Interviewer: The target is a DUF3168 domain-containing protein from Actinomyces sp., and this is its sequence: MNAITQTRKLVQSRLREAELRAVDYEPDRLSTPQVVIGAGSPYLQQGETFSTDTLNLRLVCIAQNGPDYQVQRDIDEMIIKVTDVLAGIPQVQTYQVNAPMTLVAENFTAPAVEITTTITIERT
The binder is a minibinder of 88 residues, and the first baseline is this starting design: SFFGNPPGGLLMLSRRQEEAVYEVWEEFKDKDLDLEKIIKAFKDKLGEESASSIVKALREMESKEEIRDFLKLVADRYKEDEEYRALQ

The predicted pose of the binder on its target:
């Protein structure tokens, strides 16, 4: 298993340990609430040393539809939970929470927030 | 299955982008959906940079039916949200 896949699975497993529904790849059907682990942009960058790279992940945190006040609360709760998980992973350098937006899929819309994170990976 | 966009696969729209979809839907809902005219309308309303994710999603759609479904889905949500806010 390569270092990129290992890192994505680590993040997924830590989110699941925090009782978040987390998927590592584009799901065929979206459930809510859910965290989708995607590739950041740029996805992979050369690290500061010859033995490391920087992996950027895009965590799309999808909340359940509902009244605005409940959605705001639910989004904020997801932000805290996800960022707490990331803060507990030693390889995570930084994370950033972008403004809440609307997720659009083929037959579905939902409130969502993107959390991007930068993670050090080892080349082996 | 998620309007195939950049790695990560999920289209995220700001409120301004949703409003633009609503406006384009109102302009085109009773017309033959010409992809290039719709793309031009988005670029005119949002500018090239803000329109780019929508344009990419539109170009990956396989049919006029998919384009119509996308525009209507987002426009209906925007209209519903605006009606709710008006009641507050």
């Amino acid at each position: 298993m390569n270092a990129i896949t290992q890192t994505r699975k680590l993040v997924q497993s830590r989110l699941r340990e925090a009782e978040l529904r987390a998927v590592d790849y584009e799901p065929d059907r979206l459930s809510t609430p859910q965290v989708v682990i995607g590739a950041g942009s740029p996805y992979l960058q050369q690290g500061e040393t010859f033995s490391t790279d920087t992996l950027n992940l895009r965590l799309v945190c999808i909340a359940q539809n509902g009244p605005d006040y409940q959605v705001q609360r639910d989004i904020d709760e997801m932000i805290i939970k996800v960022t707490d998980v990331l803060a507990g992973i030693p390889q995570v350098q930084t994370y950033q929470v972008n403004a809440p937006m609307t997720l659009v899929a083929e037959n579905f819309t939902a409130p969502a927030v993107e959390i991007t994170t930068t993670i050090t990976i080892e080349r082996t | 299955s998620f309007f195939g966009n950049p790695p990560g696969g999920l289209l995220m729209l700001s409120r301004r982008q949703e409003e633009a979809v609503y406006e384009v839907w109102e302009e085109f809902k009773d017309k033959d959906l010409d992809l290039e005219k719709i793309i031009k309308a988005f670029k005119d309303k949002l500018g090239e940079e803000s329109a780019s994710s929508i344009v990419k999603a539109l170009r990956e759609m396989e049919s006029k039916e998919e384009i119509r479904d996308f525009l209507k889905l987002v426009a209906d949500r925007y209209k519903e949200d605006e009606e709710y806010r008006a009641l507050q």

Designer: Every structure and every binding outcome discussed here comes from a computational prediction, not from a laboratory measurement.

Interviewer: The first trial makes four substitutions: S to A at position 1, L to H at position 10, M to D at position 12 and L to F at position 13. What do the old residues touch?

Designer: The binder's S1 only grazes target E26. L10, in the loop before the binder's first strand, packs against target V36, V60 and L103, and its backbone hydrogen-bonds to R58. On the strand, M12 sits among target V60, M101, L103, A112 and V113, while L13 pairs backbone to backbone with T102 and packs against V104. The combination is predicted to be severely damaging and ranks far lower than the baseline, which stays in place. The variant has no dependable predicted placement, so its new contacts can't be read. A likely contributor is D12, which brings a negative charge to a mostly greasy patch, but the four changes can't be separated.

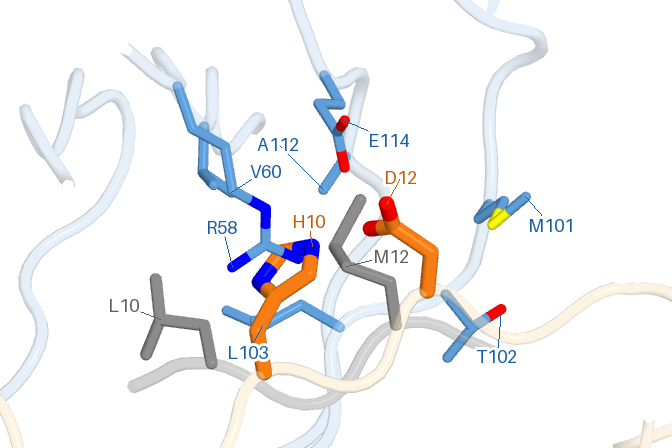
L to H at position 10 and M to D at position 12, with the variant laid onto the earlier design's pose, near target V60, M101, L103 and A112; old side chains are gray, new ones orange and target residues blue. Throughout, dashed lines are the polar contacts of just the one model drawn; the description keeps to bonds found in a majority of the models.

Interviewer: The next trial returns to the same strand: F to Y at position 3, L to F at position 10, M to K at position 12 and L to P at position 13.

Designer: F3 is a loop residue resting on target V104, A105 and E106. The other three are the residues just described, still in their original roles. Again the set ranks far lower in the predictions, and the baseline is unchanged. No reliable pose emerges, so what the new side chains would touch is unknown. K12 may be part of the trouble, since it too puts a charge where M12 had greasy neighbors. The result says little about F10 by itself.

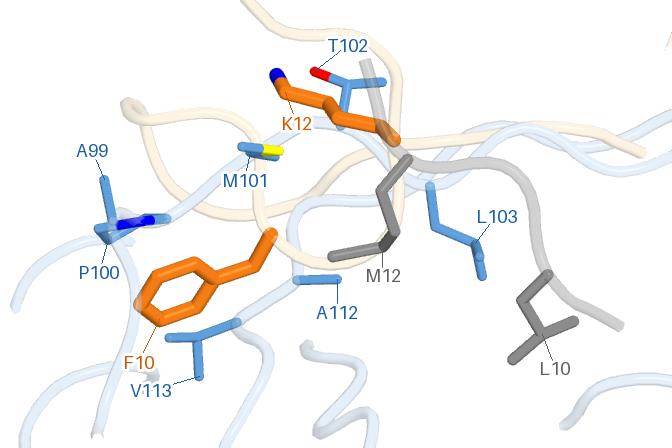
M to K at position 12 and L to F at position 10, with the variant laid onto the earlier design's pose, near target M101, L103, A112 and V113.

Interviewer: Now L to F at position 10 comes with L to I at position 11 and M to L at position 12. What does position 11 do beforehand?

Designer: L11 pairs with target V104 through its backbone and also packs on it. L10 and M12 cover the greasy surface around V60 and L103. This trio is predicted to be advantageous: it ranks higher and becomes the new baseline. F10 now reaches target E26, L30, V60, L103 and A105. I11 keeps the backbone pairing but loses its side-chain packing, and L12 holds V60, M101 and L103. The larger aromatic ring at position 10 probably covers more of the greasy surface, though this trial alone can't divide the credit.

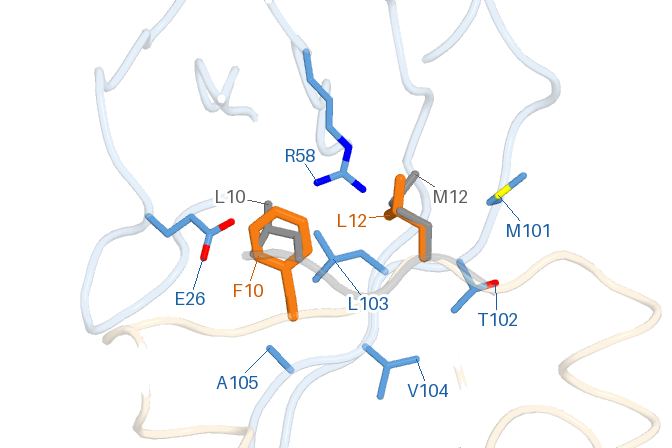
M to L at position 12 and L to F at position 10, near target E26, M101, L103 and A105.

Interviewer: The following trial is a single substitution on the binder's last helix, L to F at position 73.

Designer: L73 packs against target N107, F108 and T109. With F there, the design is predicted to bind less well and ranks lower, so L73 stays. F73 keeps those three contacts and adds V104. Nearby, however, the binder's F70 loses V104, and R77 loses its hydrogen bond to N65 and its packing on T102. The bulkier ring may crowd its neighbors, costing more than it adds.

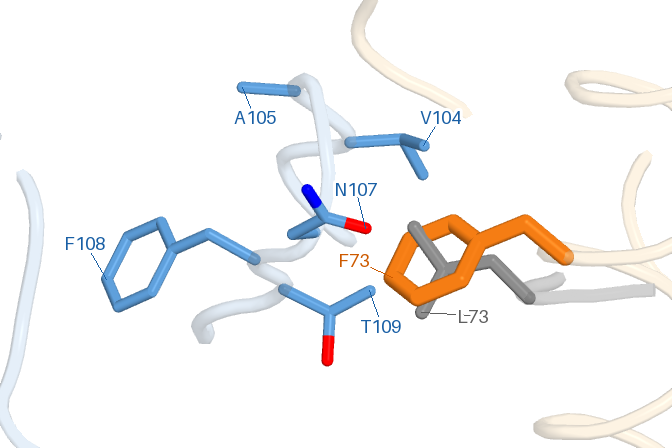
L to F at position 73, near target V104, N107, F108 and T109.

Interviewer: Next come F to Y at position 3, G to A at position 8, L to I at position 73 and V to M at position 74.

Designer: In the baseline, F3 rests on target A105 and E106, and G8 comes near E26 without really engaging it. On the helix, L73 covers N107, F108 and T109, and V74 packs against V104. Together, the substitutions are predicted to be highly damaging, with a far lower rank, and none is carried forward. The predicted pose is too uncertain to give new contacts. Y3 adds a polar group to a side chain that was purely greasy, which may not help, but nothing here isolates it.

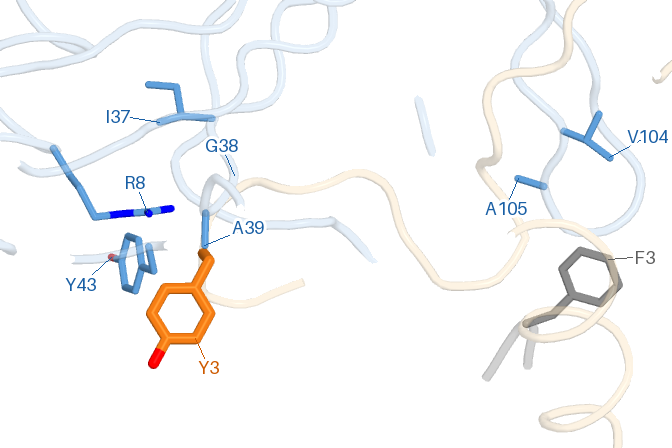
F to Y at position 3, with the variant laid onto the earlier design's pose, near target V104 and A105.

Interviewer: What about L to I at position 13, S to K at position 14 and E to S at position 18?

Designer: L13 pairs with target T102 and packs on V104. S14, in the loop just after the strand, makes only slight contact with M101. E18, on the first helix, hydrogen-bonds to T102 and packs on it. The trial ranks far lower, and the baseline holds. This time the contacts are readable: I13 keeps both of its roles and K14 gains packing on M101, but S18 has no lasting contact with the target. S is probably too short to replace E at position 18, although the three changes came together and that loss may not explain the whole drop.

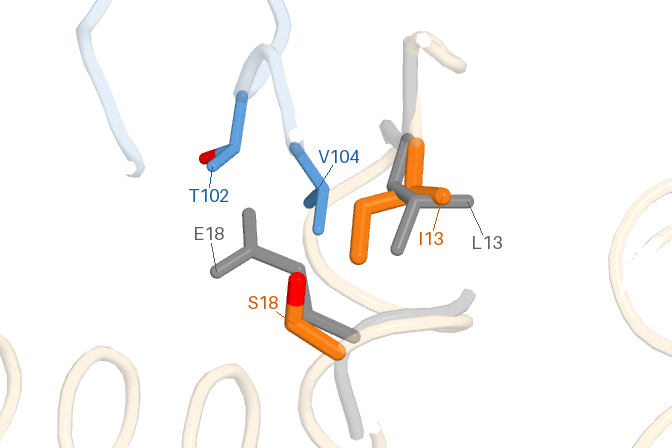
L to I at position 13 and E to S at position 18, near target T102 and V104.

Interviewer: Then position 10 is tested alone, F back to L, with the rest of the baseline intact.

Designer: F10 is the residue spread over target E26, L30, V60, L103 and A105. Taking it back to L is predicted to be strongly damaging, and the variant ranks far below the baseline, so F10 remains. The binder shifts in its predicted pose, L10 keeps only L103, and the neighboring L12 loses V60. The smaller side chain likely leaves too much of this surface uncovered. Unlike the earlier trio, this comparison isolates the value of F10 in the current design.

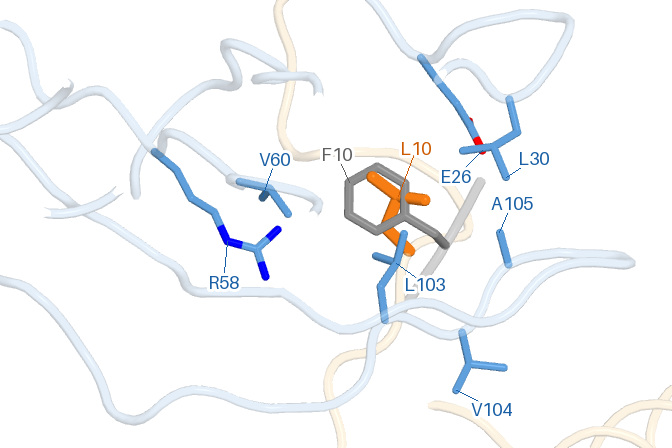
F to L at position 10, near target E26, L30, V60, L103 and A105.

Interviewer: If a large ring suits position 10, the next trial asks about a larger one: F to W there, along with F to H at position 70, L to Y at position 73 and V to A at position 74.

Designer: Besides F10, this touches three residues on the last helix. F70 and V74 both pack against target V104, and L73 sits by N107, F108 and T109. The set is predicted to be very unfavorable, ranking far lower, and the baseline is kept. No trustworthy pose is available. H70 and A74 offer V104 a more polar and a smaller partner, which may weaken that contact. Whether W10 would work alone stays open.

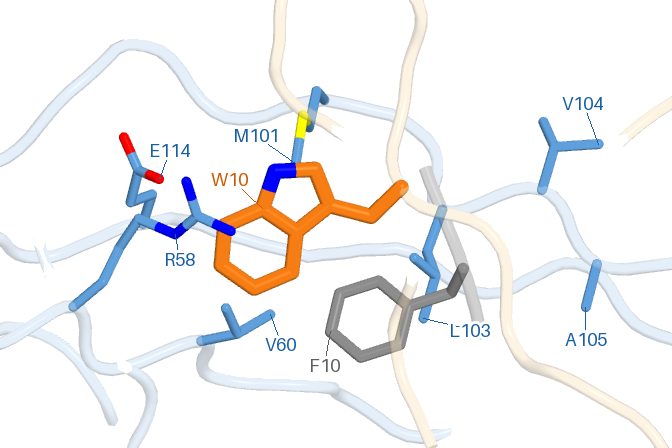
F to W at position 10, near target V60, L103, V104 and A105.

Interviewer: The loop glycines come next, G to Y at position 8 and G to Q at position 9, with L to A at position 13 and V to L at position 74.

Designer: G8 and G9 lie close to the target but barely engage it, G8 near E26 and G9 near E26, V104, A105 and E106. L13 has its strand pairing with T102 and its packing on V104, which V74 also contacts. Here too the prediction is far worse than the baseline, and all four are dropped. The variant's placement is unresolved. Large side chains in place of two glycines so near the target may simply not fit, but A13 or L74 could share the blame.

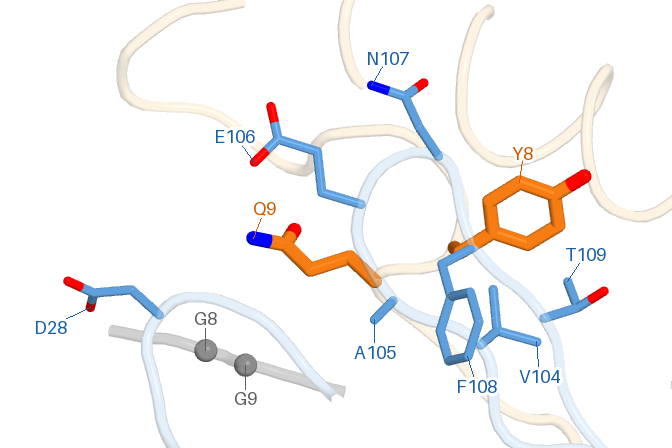
G to Q at position 9 and G to Y at position 8, with the variant laid onto the earlier design's pose, near target V104, A105 and E106.

Interviewer: Position 84, toward the end of the last helix, goes from Y to R. What is Y84 doing?

Designer: Very little: it only brushes target D68. The substitution is predicted to be advantageous, ranks higher and joins the baseline. R84 forms a salt bridge with D68, and the side chain of R77 gains a hydrogen bond to the backbone of T109. The simplest reading is charge: a positive side chain now faces a negative one.

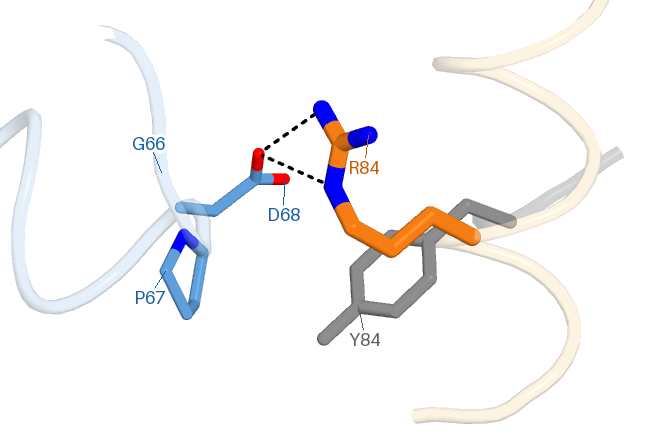
Y to R at position 84, near target D68.

Interviewer: Several polar contacts are then altered at once: S to Q at position 14, E to D at position 18, R to A at position 77 and R to T at position 85.

Designer: S14 barely meets target M101, and E18 hydrogen-bonds to T102 and packs there. R77 hydrogen-bonds to N65 and T109 and packs on T102, T109 and A110. R85 has a salt bridge with D68. Changing them together is predicted to be extremely costly; the variant ranks far lower and the baseline stands. Its pose can't be trusted, so replacement contacts are unknown. A77 and T85 both remove positive charge, and A77 is also much shorter, so lost reach and charge are plausible causes without being separable.

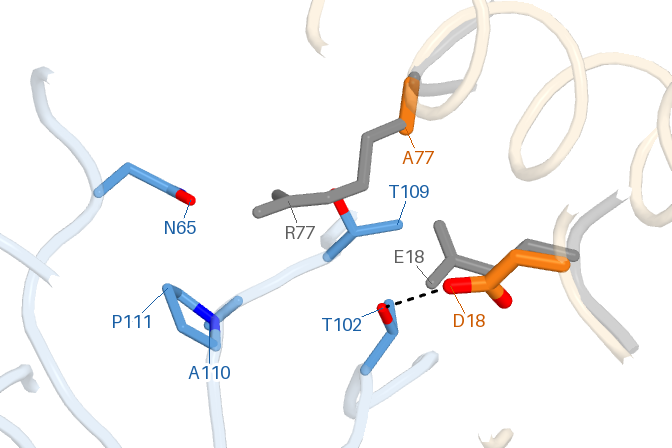
R to A at position 77 and E to D at position 18, near target N65, T102 and T109.

Interviewer: Position 14 gets its own trial, S to Y.

Designer: S14 has only that faint contact with target M101. Y is predicted to be damaging here, ranking lower, so S14 is retained. Y14 does pack on M101, while the binder's P7 loses its contact with E26. Those changes don't clearly explain the drop; an added contact is evidently no guarantee of a better prediction.

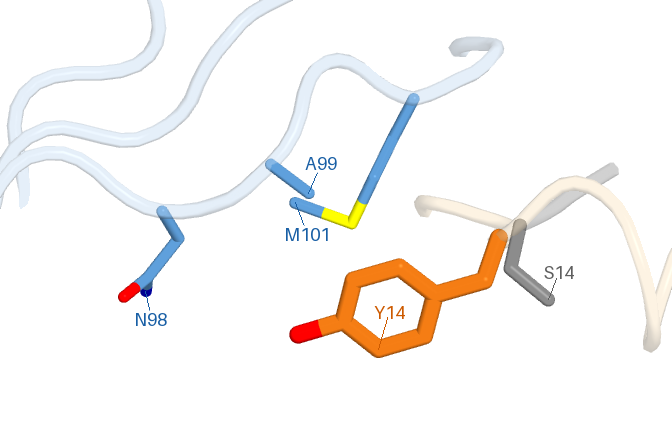
S to Y at position 14, near target M101.

Interviewer: And N to P at position 5, in the opening loop?

Designer: N5 has no lasting contact with the target. The substitution is predicted to be tolerated, ranking about level with the baseline, and it isn't carried forward. P5 doesn't touch the target either, though F10 picks up packing on P27. With no direct role at the interface, position 5 probably has little influence.

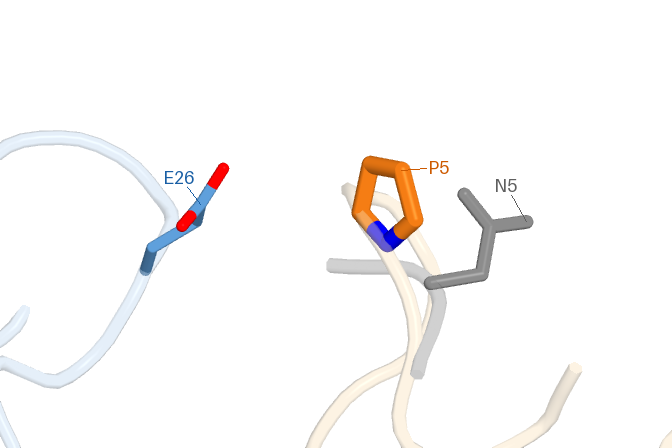
N to P at position 5, near target E26.

Interviewer: Position 84 returns, this time from R to F.

Designer: R84 holds the salt bridge with target D68. Replacing it is predicted to be damaging; the variant ranks lower, and R84 stays. F84 finds no stable contact with the target. An uncharged ring can't replace the salt bridge, which fits the earlier gain when R took the place of Y.

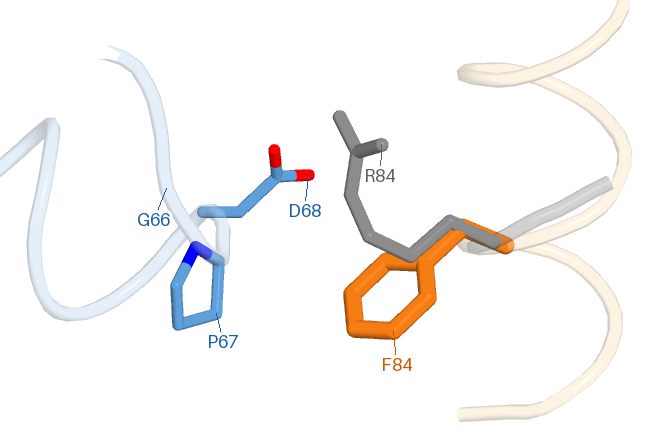
R to F at position 84, near target D68.

Interviewer: The next set spans three helices: E to L at position 18, E to L at position 23, F to V at position 42 and R to K at position 77.

Designer: E18 and R77 are at the interface, with E18 on target T102 and R77 on T102, T109 and A110, both adding hydrogen bonds. E23 and F42 don't touch the target. As a group, these substitutions are predicted to be advantageous, and the higher-ranking design becomes the baseline. L18 still packs on T102 without the hydrogen bond. K77 keeps T102 and T109 but loses its hydrogen bonds and A110. L23 and V42 remain away from the target. The contacts don't explain the gain, and no single change can claim it.

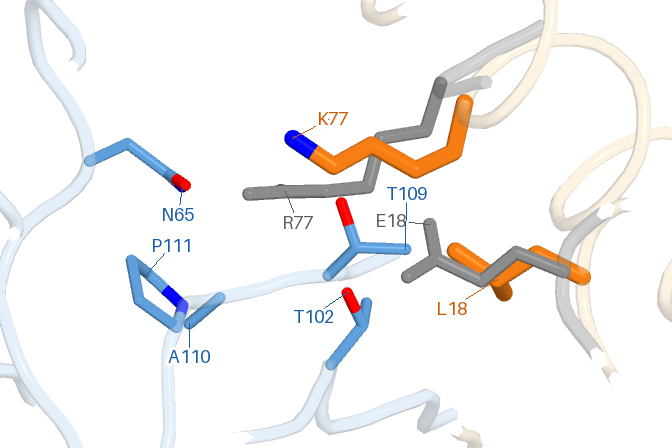
R to K at position 77 and E to L at position 18, near target T102, T109 and A110.

Interviewer: From there, L goes to T at position 12, L to S at position 18, V to A at position 74 and R to L at position 84.

Designer: L12 covers target V60, M101 and L103, L18 packs on T102, V74 on V104, and R84 pairs with D68. The combination ranks far lower and is predicted to be severely damaging, leaving the baseline as it was. No firm pose comes out of it. Each replacement is smaller or loses a charge at a contacting position, so the harm may be shared; its division is unknown.

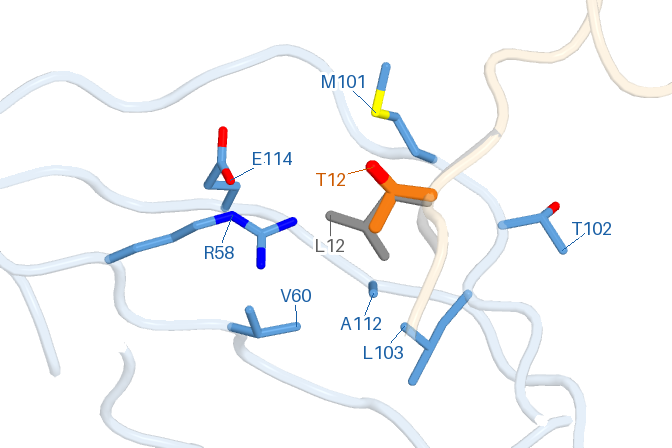
L to T at position 12, near target V60, M101 and L103.

Interviewer: N to P at position 5 is then tried again, on the newer baseline.

Designer: N5 still has no lasting contact with the target. The prediction is again neutral, with a rank about equal to the baseline, so N5 stays. P5 makes no contact of its own. The repeat supports the view that this position matters little to the interface.

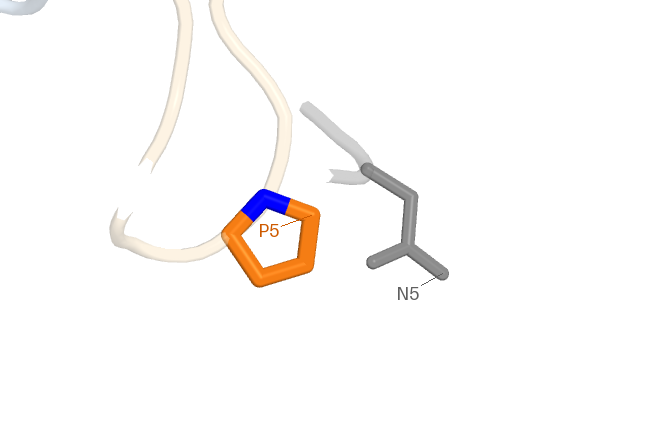
N to P at position 5, with the old binder laid onto the new pose and no target residue close enough to be drawn.

Interviewer: Which design finishes as the overall best?

Designer: The baseline that carries F10, I11, L12, L18, L23, V42, K77 and R84. It is predicted to rank far higher than the starting design, and its sequence is: SFFGNPPGGFILLSRRQLEAVYLVWEEFKDKDLDLEKIIKAVKDKLGEESASSIVKALREMESKEEIRDFLKLVADKYKEDEERRALQ

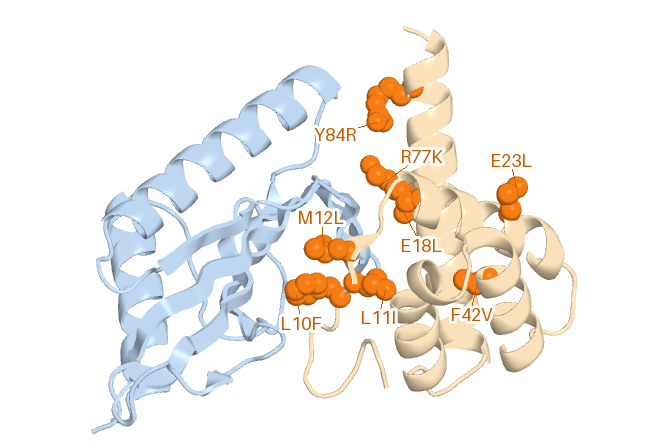
The whole final complex, with the target in pale blue, the binder in pale orange and the side chains that differ from the start as orange spheres.

Interviewer: What, then, does this target want from a binder?

Designer: The predictions favor a greasy, well-filled contact beside the target's V60, M101, L103 and A105. F at position 10 has the clearest support, because returning it to L alone is strongly unfavorable. L suits position 12; D, K and T there appear only in sets that fare far worse, so avoiding polar or charged residues is sensible but not proven. Positions 11 and 13 pair with target V104 and T102 through their backbones, and L13 also packs on V104.

On the last helix, the predictions favor greasy F70, L73 and V74 against V104 and its surroundings. F at position 73 is unfavorable by itself, so extra bulk isn't automatically useful. Position 84 wants a positive charge facing D68: R improves on Y, and F loses ground to R. At position 77, a long, positively charged side chain is the safer choice, with K present in the best design and A seen only in a failed set.

Position 18 seems to need enough reach to pack on T102, which L provides, though its own effect is never isolated. Position 14 is better left as small S than changed to Y. Keeping F3 and the glycines at positions 8 and 9 is prudent, but their replacements were tested only in groups. Position 5 is free to vary between N and P, at least as far as these predictions show.